The binder covered a mostly helical surface of profilin, an actin-binding protein. There the N-terminal and C-terminal helices and nearby loops presented small nonpolar side chains and tyrosines among glutamates and lysines.

Profilin sequence: MNQMQNLLHEALIATGHVENGAIIRKKDISLRASSAGFSLTNDQMERFVTAFRDPPRTREEGLYFNDRKYQCVRADTSSIYAKYEKIGVVLVKTGSLIVVGTYNDNMYPSVCVEAVEKLASYFKEKDK

Starting binder, 64 residues: MLTKKQKKELRRLKKKTEKDLEEFEKNPERLKKFGDDPDEEGIEAMRRLFKFLLKVFKKFLAQE

In silico complex, binder last:
């Protein structure tokens, strides 16, 4: 397993404020790393990629995930933060990747967001 | 094992995280922008995150 998987576990899951995480490569919509049991389908990954195409539209319509519509707290070209009650989904886009994190009602959303943003920041500098 | 380039990027992230922790200690009210109310537990959770991440980055930088 590459260091991408190790970083996902140590920098997201092990923090205690990210329930599930994944790293998607945008150009071929492939799952590069994921937490155990978090098996995103191609349709789910494509929805995440497509959500960044028109951020104002995504902000208005929300983000569909697991048969549920999450309302966006933030949606721009770099980041989408979406929530439903006390659970949420955080997406951060890099040049070639999307870093995904989820949180549940036992986790602080801001802490989940910070962890995901930090891991994504590692990849933003000339990820190839 | 991290490559030399990956270690360089991780050192940059570690320095940025140290700075972010310093800035967070000055103004923890920034938690509100993510929909959280900034109570003492949430502020401590964020502080713990920054410190935890710094340990993780140090661990990965020390690997051969």
């Amino acid at each position: 397993m590459n260091q991408m998987q190790n970083l996902l576990h140590e920098a997201l899951i092990a923090t205690g404020h990210v329930e599930n995480g994944a790293i998607i490569r945008k150009k071929d919509i492939s799952l590069r790393a994921s937490s155990a049991g978090f098996s995103l389908t191609n349709d789910q990954m494509e929805r995440f990629v497509t959500a960044f195409r028109d951020p104002p539209r995504t902000r208005e319509e929300g983000l569909y995930f697991n048969d549920r519509k999450y309302q966006c707290v933030r949606a721009d070209t770099s980041s989408i933060y979406a929530k439903y009650e006390k659970i949420g989904v955080v997406l951060v886009k890099t040049g070639s990747l999307i870093v995904v994190g989820t949180y549940n009602d036992n986790m602080y959303p801001s802490v989940c967001v910070e962890a995901v943003e930090k891991l994504a920041s590692y990849f933003k500098e000339k990820d190839k | 094992m991290l490559t030399k380039k990956q270690k360089k990027e991780l050192r940059r992230l570690k320095k940025k995280t140290e700075k972010d922790l310093e800035e967070f200690e000055k103004n923890p009210e920034r938690l509100k922008k993510f929909g959280d109310d900034p109570d003492e537990e949430g502020i401590e959770a964020m502080r713990r995150l920054f410190k935890f991440l710094l340990k993780v980055f140090k661990k990965f930088l020390a690997q051969e």

Nothing was tested at the bench; all structures and effects on binding were computed predictions. Each mutant was made from the working design, the best so far, and compared with it.

The L10I and M46A mutant was set against the starting design, and its predicted binding was judged far worse. Binder L10 had rested on target Y122, and M46 on target S110, V111 and E114. Alanine probably left a gap, but the mutant could not be placed reliably, so the cause stayed uncertain.

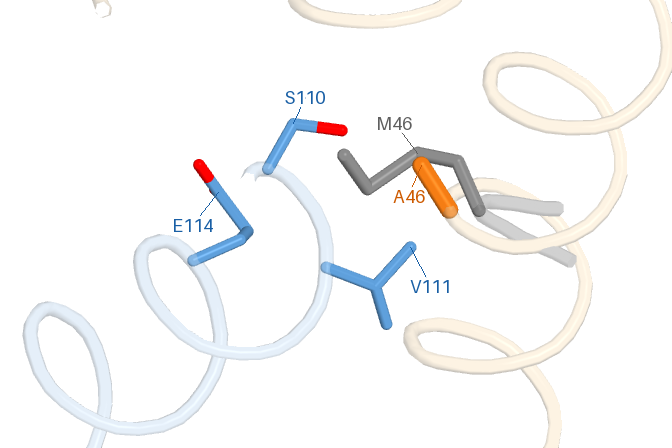
M46A, with the old side chain gray, the new one orange, and target S110, V111 and E114 blue. These views use one predicted model apiece and draw its polar contacts as dashes; a bond that most other predictions lack is treated as absent in the text.

All told, the G42A and L53I mutant was predicted to bind much more weakly. In the binder's third helix, A42 gained packing against target Y108, while position 53 kept target K118 but lost A11. Isoleucine branches nearer the backbone than leucine and may have fitted less well.

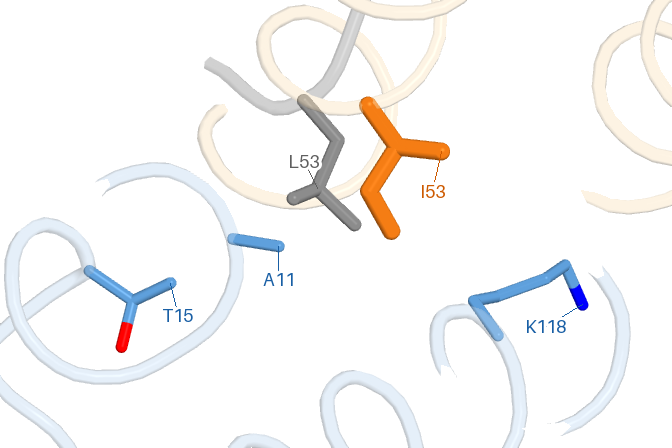
L53I beside target A11, T15 and K118.

Predicted affinity after Q6E and L10M improved. In the binder's first helix, Q6 had only grazed target Y122, whereas E6 formed a salt bridge with target K126. M10 lay against Y122 as leucine had. The charge pair was a plausible cause, though not isolated, and both mutations entered the working design.

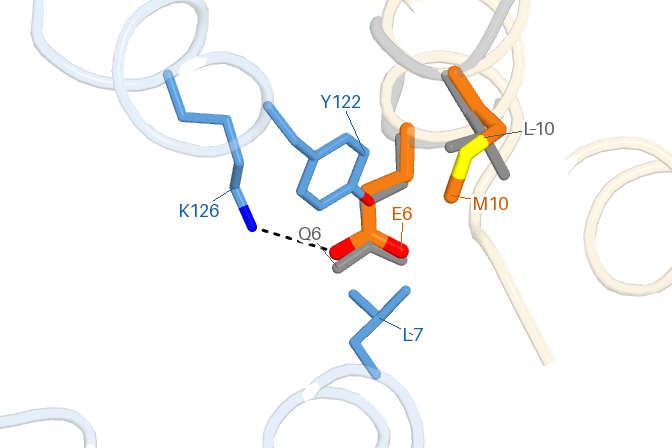
Q6E and L10M with target L7, Y122 and K126.

F34K and K59E rendered the binder far less potent in the model. F34, in its second helix, had covered target Y81, S110 and V113; lysine merely brushed S110. In the third helix, K59E broke a salt bridge to target E10, substituting a like charge. The binder also shifted, further obscuring each mutation's share.

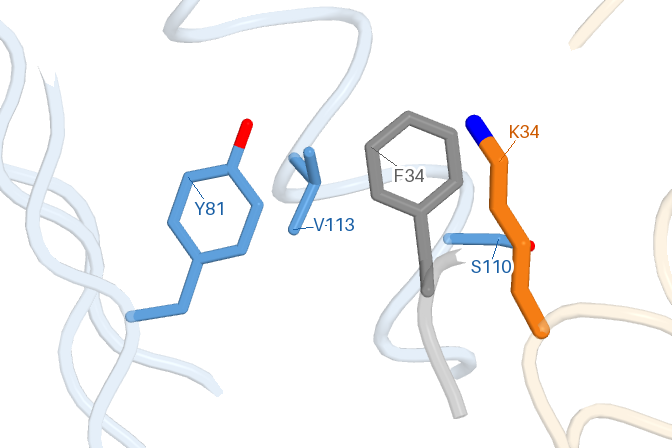
F34K near target Y81, S110 and V113.

Taken as a pair, E9D and V56R appeared to disfavor modelled binding strongly. Binder E9 had lain against target Y122 and E125; the shorter aspartate lost the tyrosine and sat close to the like-charged E125. R56 gave up valine's packing on target E10 without pairing with its charge, and binder K59 lost its bridge there.

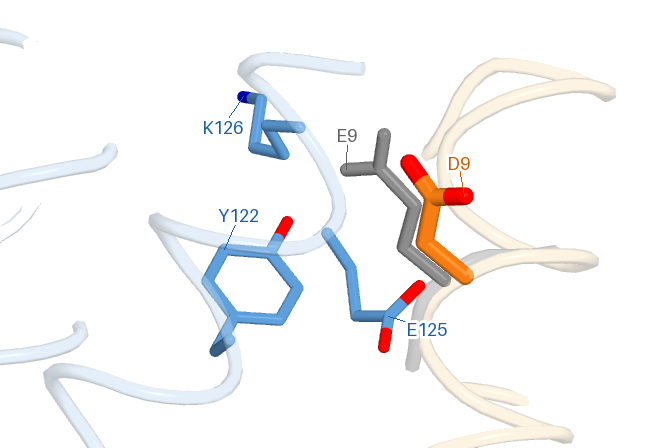
E9D alongside target Y122, E125 and K126.

Judged against the working design, E9K and K59M conferred essentially no change in predicted binding. Binder K9 left target E125 but stayed on Y122 and hydrogen-bonded to its backbone. M59 replaced the salt bridge to target E10 with packing, suggesting that the bridge was negotiable. Neither mutation was kept.

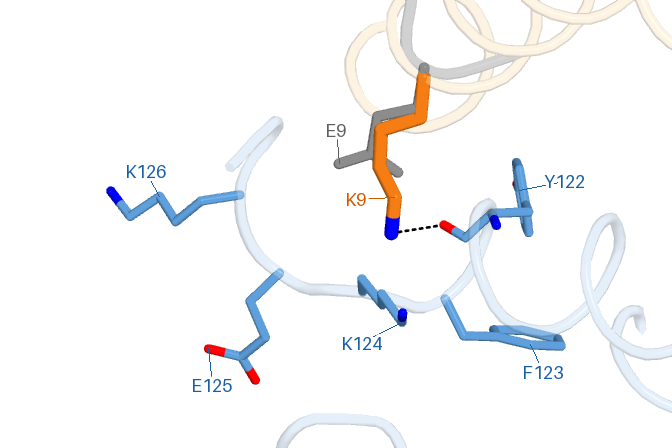
E9K with target residues Y122 through K126.

The E9F and A45R mutant was compared with the working design, and its computed binding was judged better. Binder F9 spread across target Y122, E125 and now K126; an aromatic ring suits both a tyrosine and the carbon stems of charged residues. Binder A45 had touched only target Y108, while the longer arginine also reached H17 and hydrogen-bonded to the N106 backbone. Either could have helped, and both were carried forward.

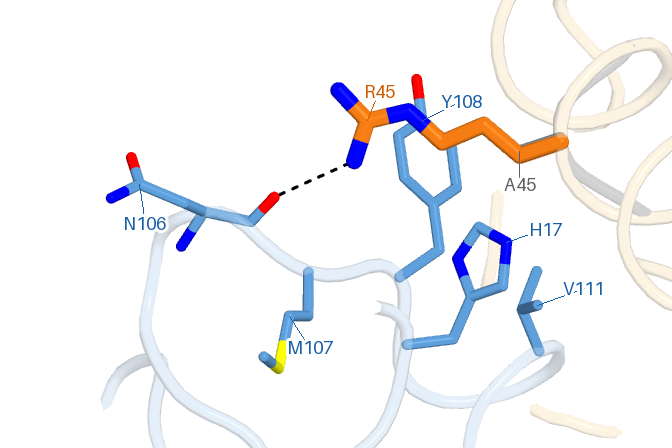
A45R among target H17, N106 and Y108.

All told, the D39N and G42M mutant was expected to bind about as before. The binder's loop lost the hydrogen bond from D39 to target Y108, but M42 settled against that ring and binder E41 supplied another hydrogen bond. These exchanges may have cancelled, and the working design stood.

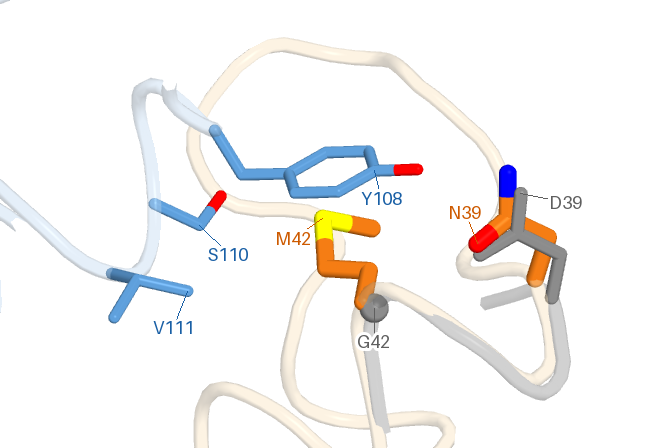
D39N and G42M near target Y108, S110 and V111.

Modelled affinity after L13V and E41R was essentially unchanged. Binder V13 retained target Y122 and added S121, while R41 left target Y108. The hydrogen bonds from binder D39 and R45 also vanished, so they were perhaps dispensable or compensated. The pair was not adopted.

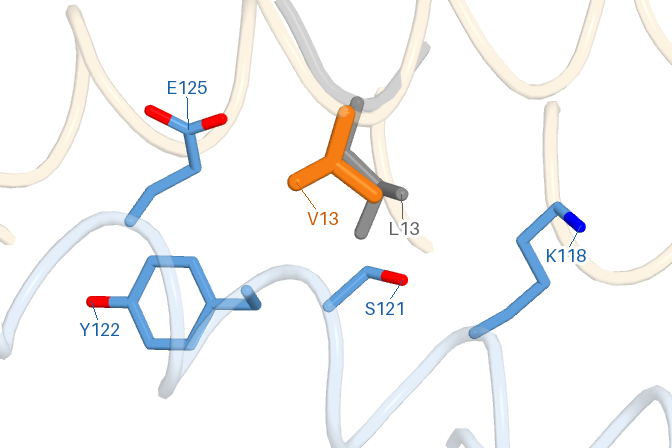
L13V facing target K118, S121, Y122 and E125.

L2T and F60V made the binder much less potent, by prediction. Binder L2 had touched target Q3, and F60 had covered N6, L7 and E10 on the same target helix. Threonine made no lasting contact and valine scarcely reached L7, so the smaller side chains probably loosened the hold on that helix.

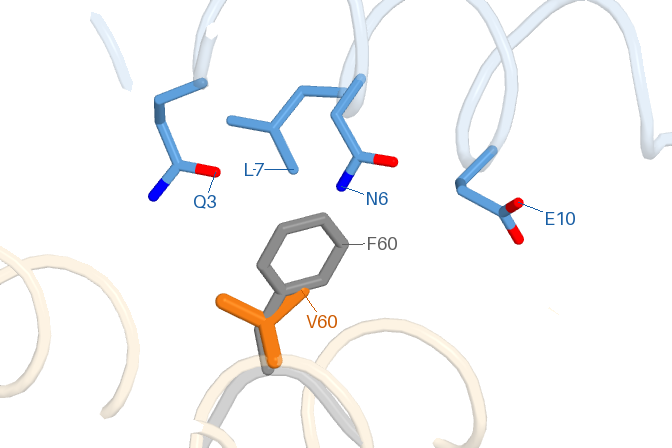
F60V opposite target Q3, N6, L7 and E10.

Taken together, M10Q and R12K appeared to weigh heavily against predicted binding. Binder K12 preserved arginine's salt bridge to target E125, but Q10 lost methionine's contact with target Y122, and the binder's N-terminus released target Q3. A polar amide in a nonpolar packing position seemed the likelier cause.

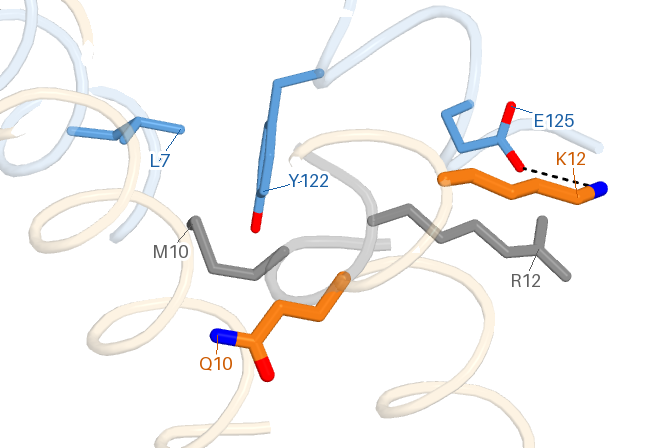
M10Q and R12K with target L7, Y122 and E125.

Against the working design, M10V and L49V conferred greatly diminished computed binding. Binder V10 no longer reached target Y122. L49, in the third helix, had nestled among target T15, H17, V111, E114 and A115, of which valine kept only V111. Both positions stayed hydrophobic, suggesting that length and shape mattered too.

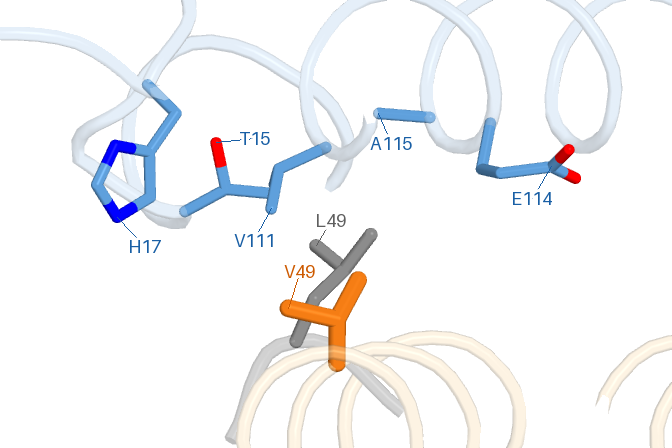
L49V amid target T15, H17, V111, E114 and A115.

When the D36N and L49V mutant was assessed, its predicted binding was judged far worse. Binder D36 had leaned on target Y108 and hydrogen-bonded to the side chain and backbone of S110, a natural role for a carboxylate at a helix's start. No dependable arrangement emerged to show the new contacts, although suspicion again fell on shortening L49.

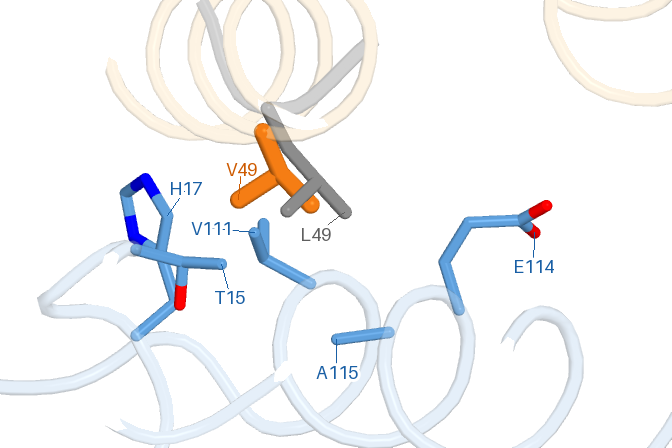
L49V laid onto the earlier design's pose, with target T15, H17, V111, E114 and A115.

Overall, the F34A and F52H mutant bound about the same in the model. Binder A34 exchanged target Y81, S110 and V113 for P109, while neighboring K33 picked up V113 and a salt bridge to target E114, possibly compensating. Binder H52 kept a ring against target A14 and T15 and hydrogen-bonded to the E10 backbone. Neither was retained.

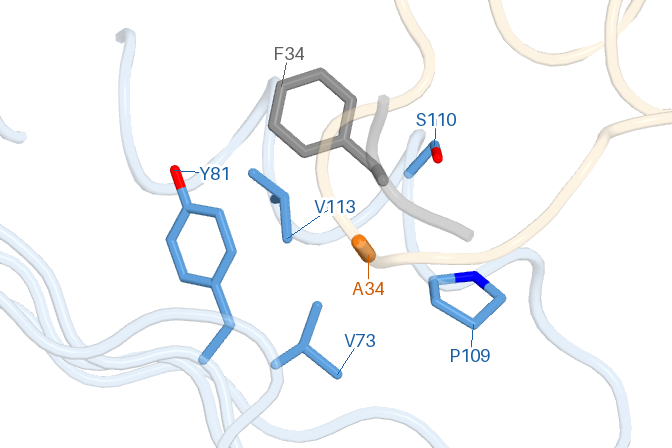
F34A beside target Y81, P109, S110 and V113.

Expected affinity after F52I and L53P was sharply reduced. Binder I52 lost target A14 and T15, P53 kept target K118 but lost A11, and the binder moved on the surface. Proline lacks the backbone hydrogen a helix needs and may have distorted the third helix, though losing the ring could also have contributed.

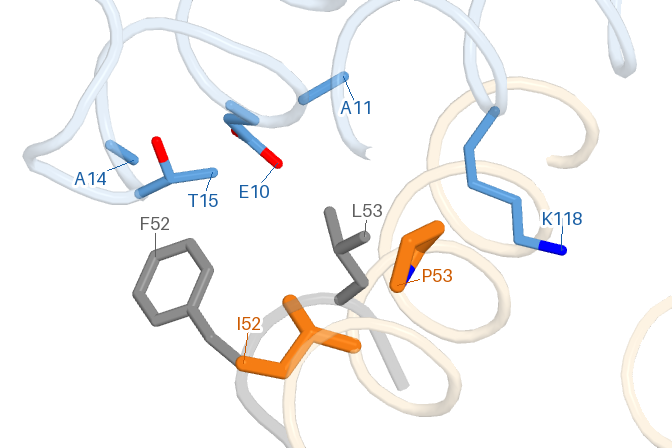
F52I and L53P with target A11, A14, T15 and K118.

F34Y and D36N left the binder's predicted potency about where it was. Binder Y34 preserved the ring's contacts with target Y81, S110 and V113, while N36 lost its hold on target Y108 and S110. This tolerance pointed toward L49V as the main liability in its earlier pairing with D36N. The working design stayed as it was.

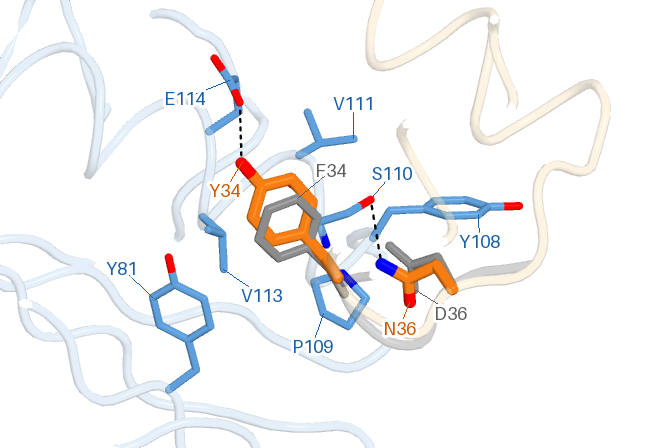
F34Y and D36N near target Y81, Y108, S110 and V113.

The best design overall carried Q6E, E9F, L10M and A45R. It had a confidently modelled interface and was predicted to bind better than the start.

Final sequence: MLTKKEKKFMRRLKKKTEKDLEEFEKNPERLKKFGDDPDEEGIERMRRLFKFLLKVFKKFLAQE

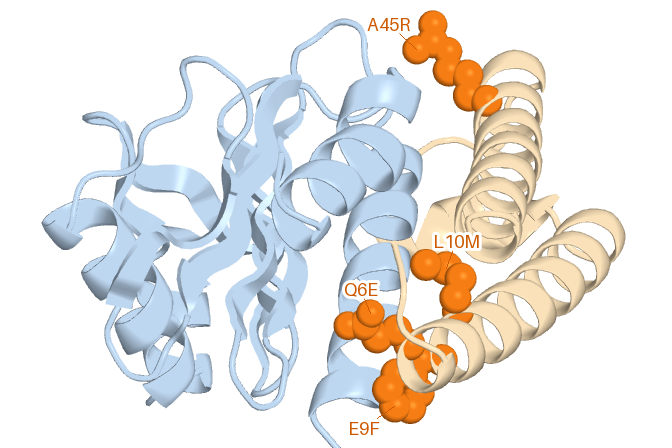
The final complex, with profilin pale blue, the binder pale orange, and the side chains changed from the start as orange spheres.

On this surface, the predictions favored a binder whose third helix laid large nonpolar side chains across profilin's terminal helices: M46, L49, L53 and F60, with a ring at 52. On the binder's first helix, they favored an aromatic residue at 9 and a long nonpolar one at 10 against target Y122, and an acid at 6 facing target K126. A long hydrogen-bond donor at binder position 45 suited the target loop around N106 and Y108. Binder positions 13, 36, 39 and 41 tolerated the substitutions tried, and 34 accepted tyrosine or alanine.

Because mutations came in pairs, the warnings remained inferences. The predictions argued against short or beta-branched replacements at binder positions 10, 46, 49, 52, 53 and 60, a polar residue at 10, lysine at 34, arginine at 56, proline within the third helix, and acids brought close to target E10 or E125.